Q: A lone tryptophan sits on a helix of the target, a small secreted protein from Methylocystaceae. The binder is an antibody Fv.

Target: MISRRMTILALGLGLGLGAFAQPAVADPNYLEQAISDTKEAIAAGKQMESASFVEHIDDAYDHARSAVWQTPVDPIRKGIKYLRKAAKLAKGTSLDKRIDKATEQAELALEQFQSVK

Starting design: VH: QITLKESGPTLVKPTQTLTLTCTFSGFSLSTPGLGVSWIRQPPGKALEWLALILSDDDQFNNPSLKSRLTVTKDTSKNQVVLTMTNMDPVDTATYYCARSRQSKSMEYWGQGTLVTVSS VL: DIQMTQSPSSLSTSVGDRVTITCRASQGIDITVAWYQQKPGKAPKLLIYETDSLHSGVASRFSGSGSGTDFTFTISSLQPEDVATYFCQQDSSMPMTFGQGTKLEIK

In silico complex, binder last:
Amino acid sequence: MISRRMTILALGLGLGLGAFAQPAVADPNYLEQAISDTKEAIAAGKQMESASFVEHIDDAYDHARSAVWQTPVDPIRKGIKYLRKAAKLAKGTSLDKRIDKATEQAELALEQFQSVK
Amino acid sequence: QITLKESGPTLVKPTQTLTLTCTFSGFSLSTPGLGVSWIRQPPGKALEWLALILSDDDQFNNPSLKSRLTVTKDTSKNQVVLTMTNMDPVDTATYYCARSRQSKSMEYWGQGTLVTVSS
Amino acid sequence: DIQMTQSPSSLSTSVGDRVTITCRASQGIDITVAWYQQKPGKAPKLLIYETDSLHSGVASRFSGSGSGTDFTFTISSLQPEDVATYFCQQDSSMPMTFGQGTKLEIK
């Protein structure tokens, strides 16, 4: 997916034409992707699907890291911290109390990401 | 084994353009989540990060040098190229390329190449 | 830009001693840091990433901790092969920035 720099260039250069639809999303919003991944992790965690939970947490973490590099604000940093805790709690287990605690951390991460204007 | 190696001129004159090539093996820059950074270190001084290019073509350049830097990649050749314009004696440094991973920082570094800028 | 300030700039101590190096970020909340070892004429080597995670193949005597803007690197029992310069680095905010280094020597 294309960087914030390329997103700005594409939007600045390519979007001035009247009746044309918005270009296809060529430059995804990393924060929106992190939010989506975190929601999928929470859903998996509530169903006690630890492998799916970890997969979505790892995806959310990667997207959130890219998001904070483009937009360095504290809510994204705090969300990343919560995702890291969730990942540590969930690794090495398939179903147990640690997945519930990991899911709680993912919910805290989601709150932080969604608080970004 | 994962290896990276910097190549290019070791002596340039002020105002000239420096072109350095990072050739790597043991990984592909088409693999999601990977990137290559360029870093330099003037003799006896701190490391300075220059640029990062990611597998998805996102680039981040140090704003203190952004007008002077261009980074490109050729995934089929396992190469990343740094171009730096208008060299000055203060740019004398050892230049490194390193594999970057968002969750693990700069895990693997090339041996570095000393570039001297003098008349 | 986040500036990373290391302390001390140099340190001389004995084999077996506990070594502590600190790194302070000029701003930011909940950043993470990496720690690198660099021997003369060699490239830096990653020891610690994400503040407290030991890189694969790194000896367990190395550790990291910290939060907020204050970070600590520790060698629990100094070995002769640990003579090097150590750098902290943040990648939570662009541009990535390094501390100025701490030169570690044995008395």

How should I read the trials?

A: Every structure and binding effect here is predicted rather than measured. Binder residues carry VH or VL and are numbered sequentially along each chain; unprefixed residues are the target's.

Q: Trial 1 makes VL E50I/M94Y, in CDR-L2 and CDR-L3. What happens?

A: The start has no reliable pose, so its contacts are unknown. The variant ranks lower and is dropped. It also lacks a dependable pose, leaving the result unexplained.

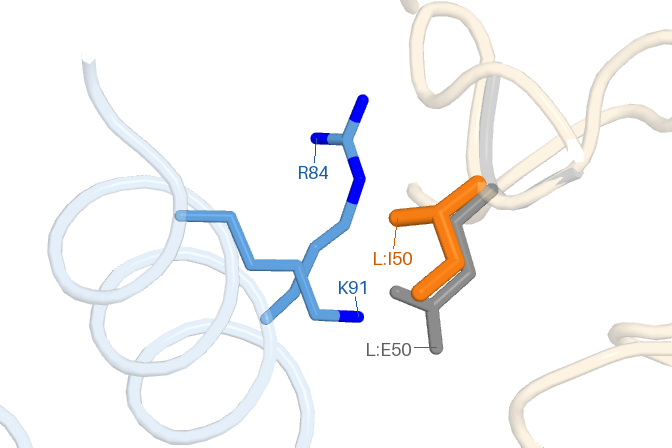
VL E50I near R84 and K91, with the old side chain gray, the new one orange and target residues blue. Here and below, any dashes link polar atoms that lie close in one sampled model; the text counts only contacts that most of the models share.

Q: Trial 2 returns to the start with VH Q102I in CDR-H3 and VL S92A.

A: This ranks higher and becomes the current lead. VH I102 rests against R65, S66 and the tryptophan, W69, while VL A92 only grazes V68 and W69. Nonpolar packing on that helix may help, though neither mutation is tested alone.

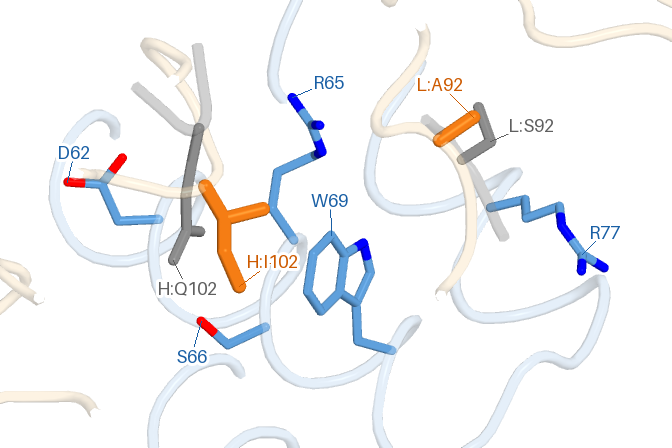
VH Q102I and VL S92A with R65, S66 and W69.

Q: Trial 3 pairs VH D58W with VL E50M. What do those acids touch?

A: VH D58, in CDR-H2, contacts P28 and Y30 and hydrogen-bonds to Q70, close to the like-charged D27. VL E50 hydrogen-bonds to Y61 and forms a salt bridge with R65. The ranking is about level, so the current lead stays. In a shifted pose, VH W58 lies against Q22, D27, P28 and Y30, VL M50 meets R84, and VL D52 pairs with K88. Gains may offset losses.

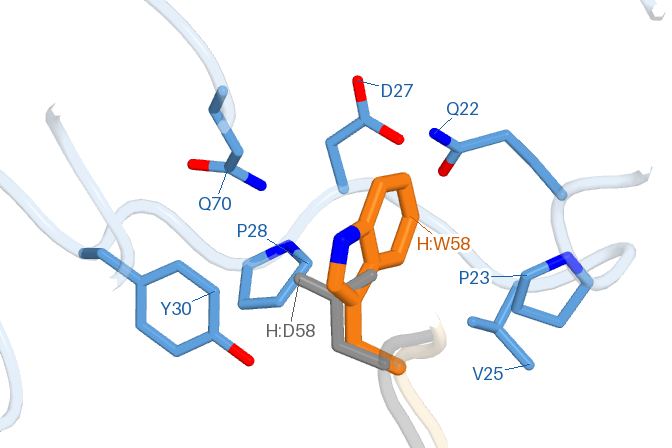
VH D58W with Q22, D27, P28 and Y30.

Q: What about trial 4, VH D56M/F60G in CDR-H2?

A: VH D56 touches P28 and hydrogen-bonds to Y30, with a backbone bond to R5; VH F60 leans on W69 and Q70. The pair ranks far lower, with no trustworthy pose. Losing the polar bonds, the aromatic packing or both could be responsible.

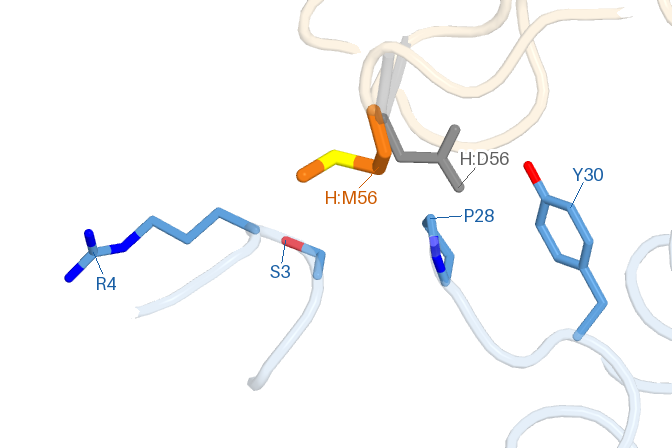
VH D56M near P28 and Y30.

Q: Trial 5 moves to CDR-L1 with VL D30S/I31L.

A: VL D30 touches K81 and pairs with R84, which VL I31 also contacts. The variant ranks lower and cannot be placed reliably. Removing an acid beside two basic residues is a plausible cause.

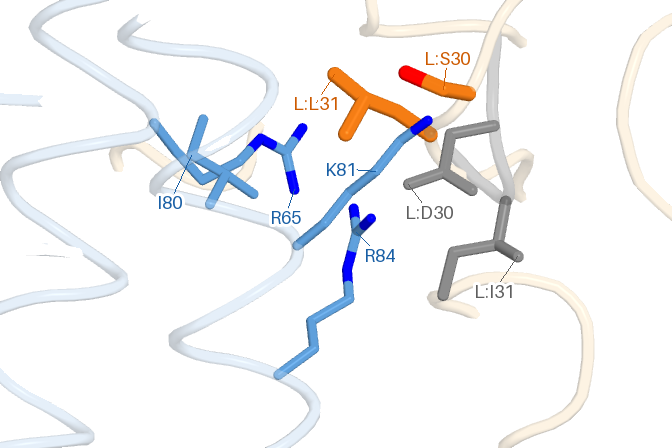
VL D30S/I31L near K81 and R84.

Q: Trial 6 combines VH I102S/S103D with VL D91W.

A: VH I102 covers R65, S66 and W69, and VH S103 touches Y61 and hydrogen-bonds to D62. VL D91, in CDR-L3, has a salt bridge to R65 and backbone hydrogen bonds with R65 and W69. This ranks far lower, its pose uncertain. Lost packing, a lost charge pair and an acid facing D62 could each contribute.

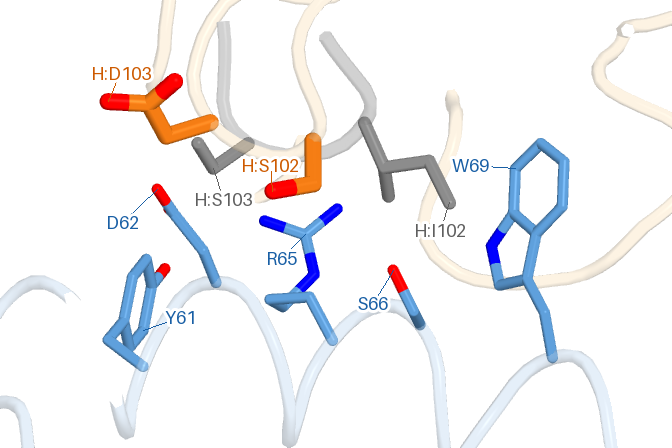
VH I102S/S103D with Y61, D62, R65 and W69.

Q: And trial 7, VH F60E with VL E50Q?

A: VH F60 sits against W69 and Q70, while VL E50 engages Y61 and R65. The design ranks far lower and has no settled pose. Since trial 3 tolerates losing that VL acid, suspicion falls on putting a charge where a ring meets W69, but this is not isolated.

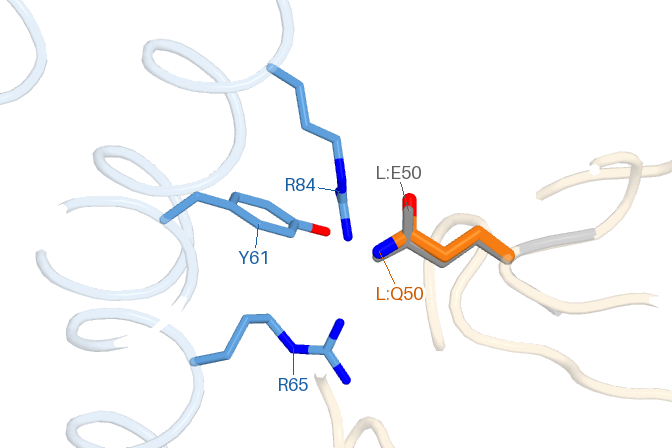
VL E50Q with Y61, R65 and R84.

Q: Trial 8, VL D30P/D91G, replaces the acids paired with R84 and R65.

A: It ranks far lower, without a credible pose. Both charge partners disappear, and proline and glycine may also disturb the loops, one restricting the backbone and the other loosening it.

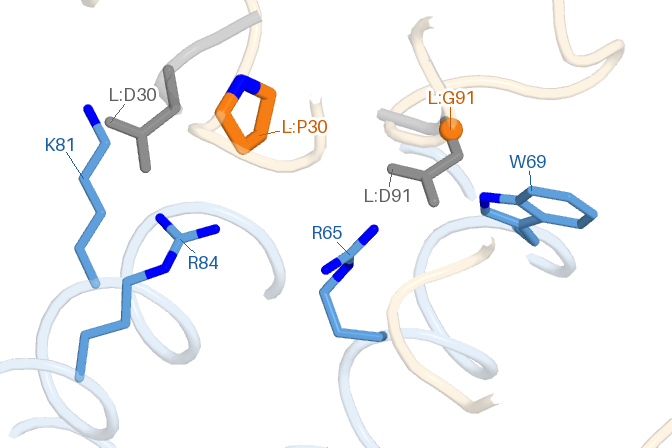
VL D30P/D91G with R65, W69, K81 and R84.

Q: Trial 9 makes VH I102R, at the contact with R65, S66 and W69, and VL A92S, which reverts the residue grazing V68 and W69.

A: The ranking hardly changes, and the current lead remains that of trial 2. The pose shifts: VH R102 forms salt bridges with D59 and D62, while VH R101 and VH S103 lose their bonds to D62. That looks like an even trade, and suggests the VL alanine is not essential.

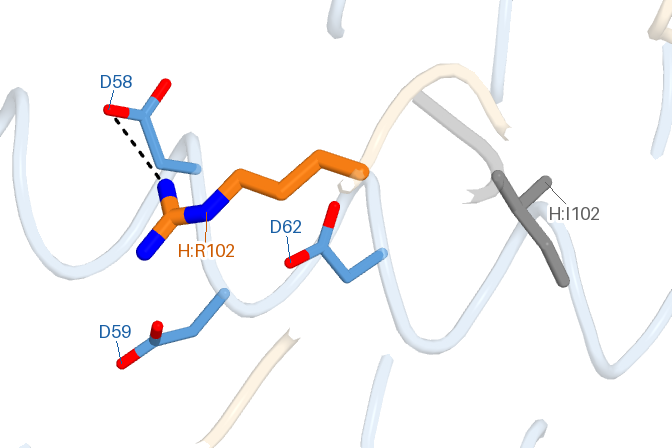
VH I102R with target residues D58, D59 and D62.

Q: Trial 10 brings VH D58E and VL I31Y/M96F.

A: VH D58 meets P28, Y30 and Q70 near D27; VL I31 touches R84, and VL M96 touches W69. Ranking higher, this becomes the current lead. VH E58 keeps Y30 and Q70, VL Y31 stays on R84, and VL F96 meets W69. As the pose shifts, the R84 salt bridge passes from VL D30 to VL E50. Less repulsion from D27 or aromatic packing on W69 may explain the gain.

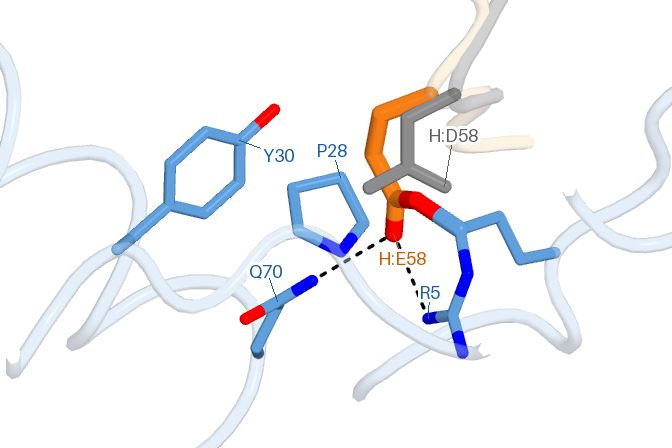
VH D58E with P28, Y30 and Q70.

Q: Trial 11 makes VH E58V and VL T32S.

A: VH E58 has those Y30 and Q70 contacts, and VL T32 rests on R65. The result ranks higher, and both mutations join the current lead. VH V58 gives up the Q70 hydrogen bond but fits against P28 and Y30, whose rings plausibly suit a nonpolar neighbor. VL S32 hydrogen-bonds to R65, so either change could help.

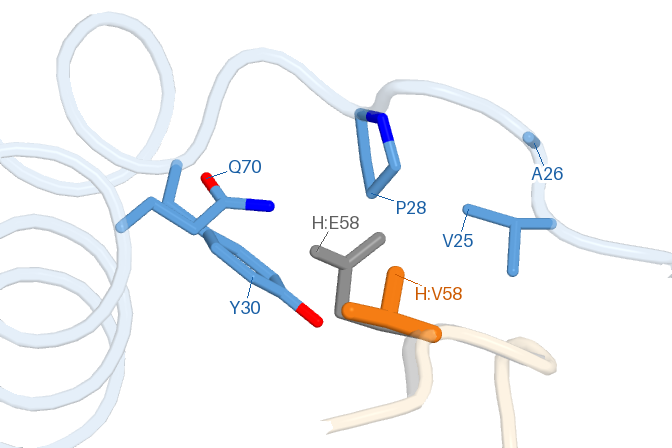
VH E58V with P28, Y30 and Q70.

Q: Trial 12 introduces tyrosines, VH D56Y and VL D30Y.

A: VH D56 hydrogen-bonds to Y30, and VL D30 touches K81. The variant ranks far lower. The pose moves, leaving VH Y56 on P28 and VL Y30 on R77 and K81. Bulk apparently cannot replace the lost hydrogen bond, the acid near the basic patch, or both.

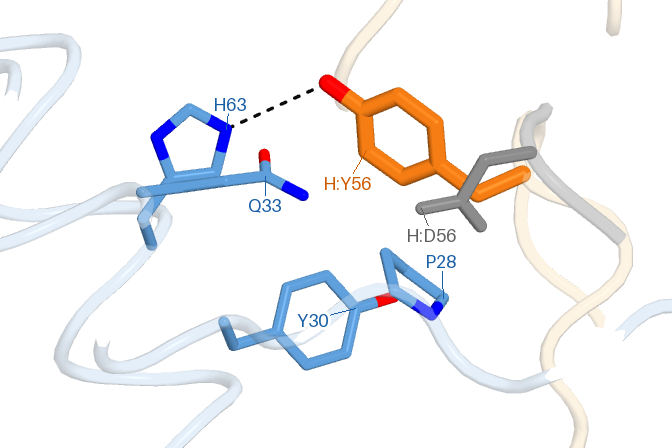
VH D56Y with P28, Y30, Q33 and H63.

Q: How does trial 13 fare, with VH D56G/D57P and VL D52N?

A: VH D56 bonds to Y30, VH D57 has no consistent contact, and VL D52 pairs with K88. The combination ranks lower. In a shifted pose VH P57 reaches P28, but neither VH G56 nor VL N52 keeps a steady contact. The missing polar interactions probably outweigh the new packing.

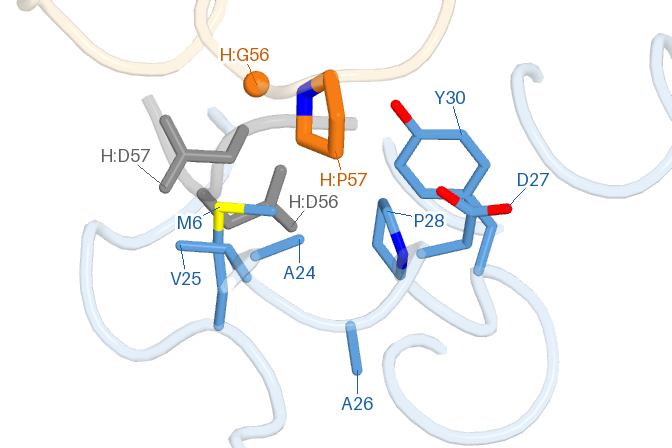
VH D56G/D57P with D27, P28 and Y30.

Q: Trial 14 is VL Y31L/S93E.

A: VL Y31 lies on R84, and VL S93 just brushes W69. This ranks higher and takes over as the current lead. VL L31 retains R84, while VL E93 touches P72 and forms a salt bridge with R77. Elsewhere, VH L52 gains W69 and VH I102 gains a backbone bond to R65, though VH S103 loses its bond to D62. The added charge pair is a likely contributor, but is not tested alone.

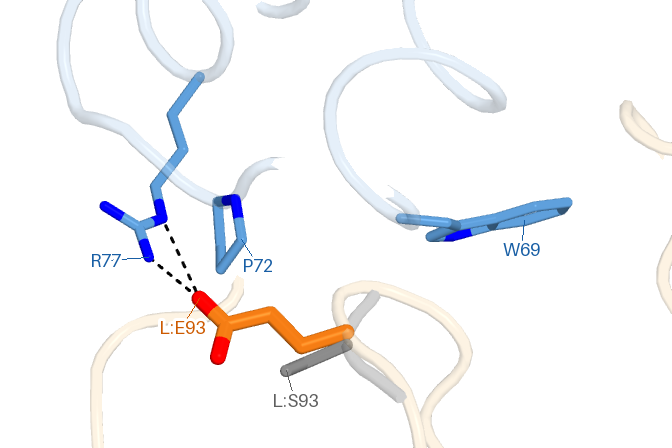
VL S93E with W69, P72 and R77.

Q: Which design is best overall?

A: The one from trial 14, which ranks far higher than the start and has a confidently predicted interface. It carries VH D58V/Q102I and VL I31L/T32S/S92A/S93E/M96F.

Final design: VH: QITLKESGPTLVKPTQTLTLTCTFSGFSLSTPGLGVSWIRQPPGKALEWLALILSDDVQFNNPSLKSRLTVTKDTSKNQVVLTMTNMDPVDTATYYCARSRISKSMEYWGQGTLVTVSS VL: DIQMTQSPSSLSTSVGDRVTITCRASQGIDLSVAWYQQKPGKAPKLLIYETDSLHSGVASRFSGSGSGTDFTFTISSLQPEDVATYFCQQDAEMPFTFGQGTKLEIK

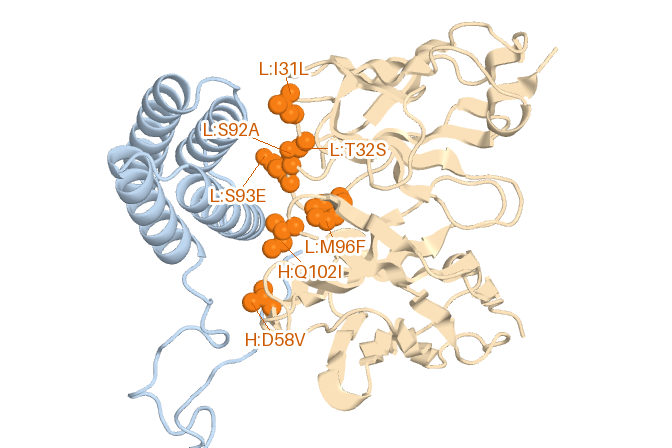
The final complex, with the target pale blue, the binder pale orange and side chains that differ from the start as orange spheres.

Q: What does this target want from a binder?

A: The predictions favor nonpolar side chains around W69, supplied by VH L52, VH F60, VH I102, VL M94 and VL F96. They also favor acids facing the basic helical surface: VL D91 at R65, VL E50 at R65 and R84, VL D30 at R84, VL D52 at K88 and VL E93 at R77. The small VL S32 adds hydrogen bonds to R65 and R84. Near Y30, they favor hydrogen-bonding VH D56 alongside nonpolar VH V58.

They argue against replacing VH D56, VH F60, VL D30 or VL D91. Every variant that does so ranks lower, although each carries other mutations, so the individual costs remain inferences.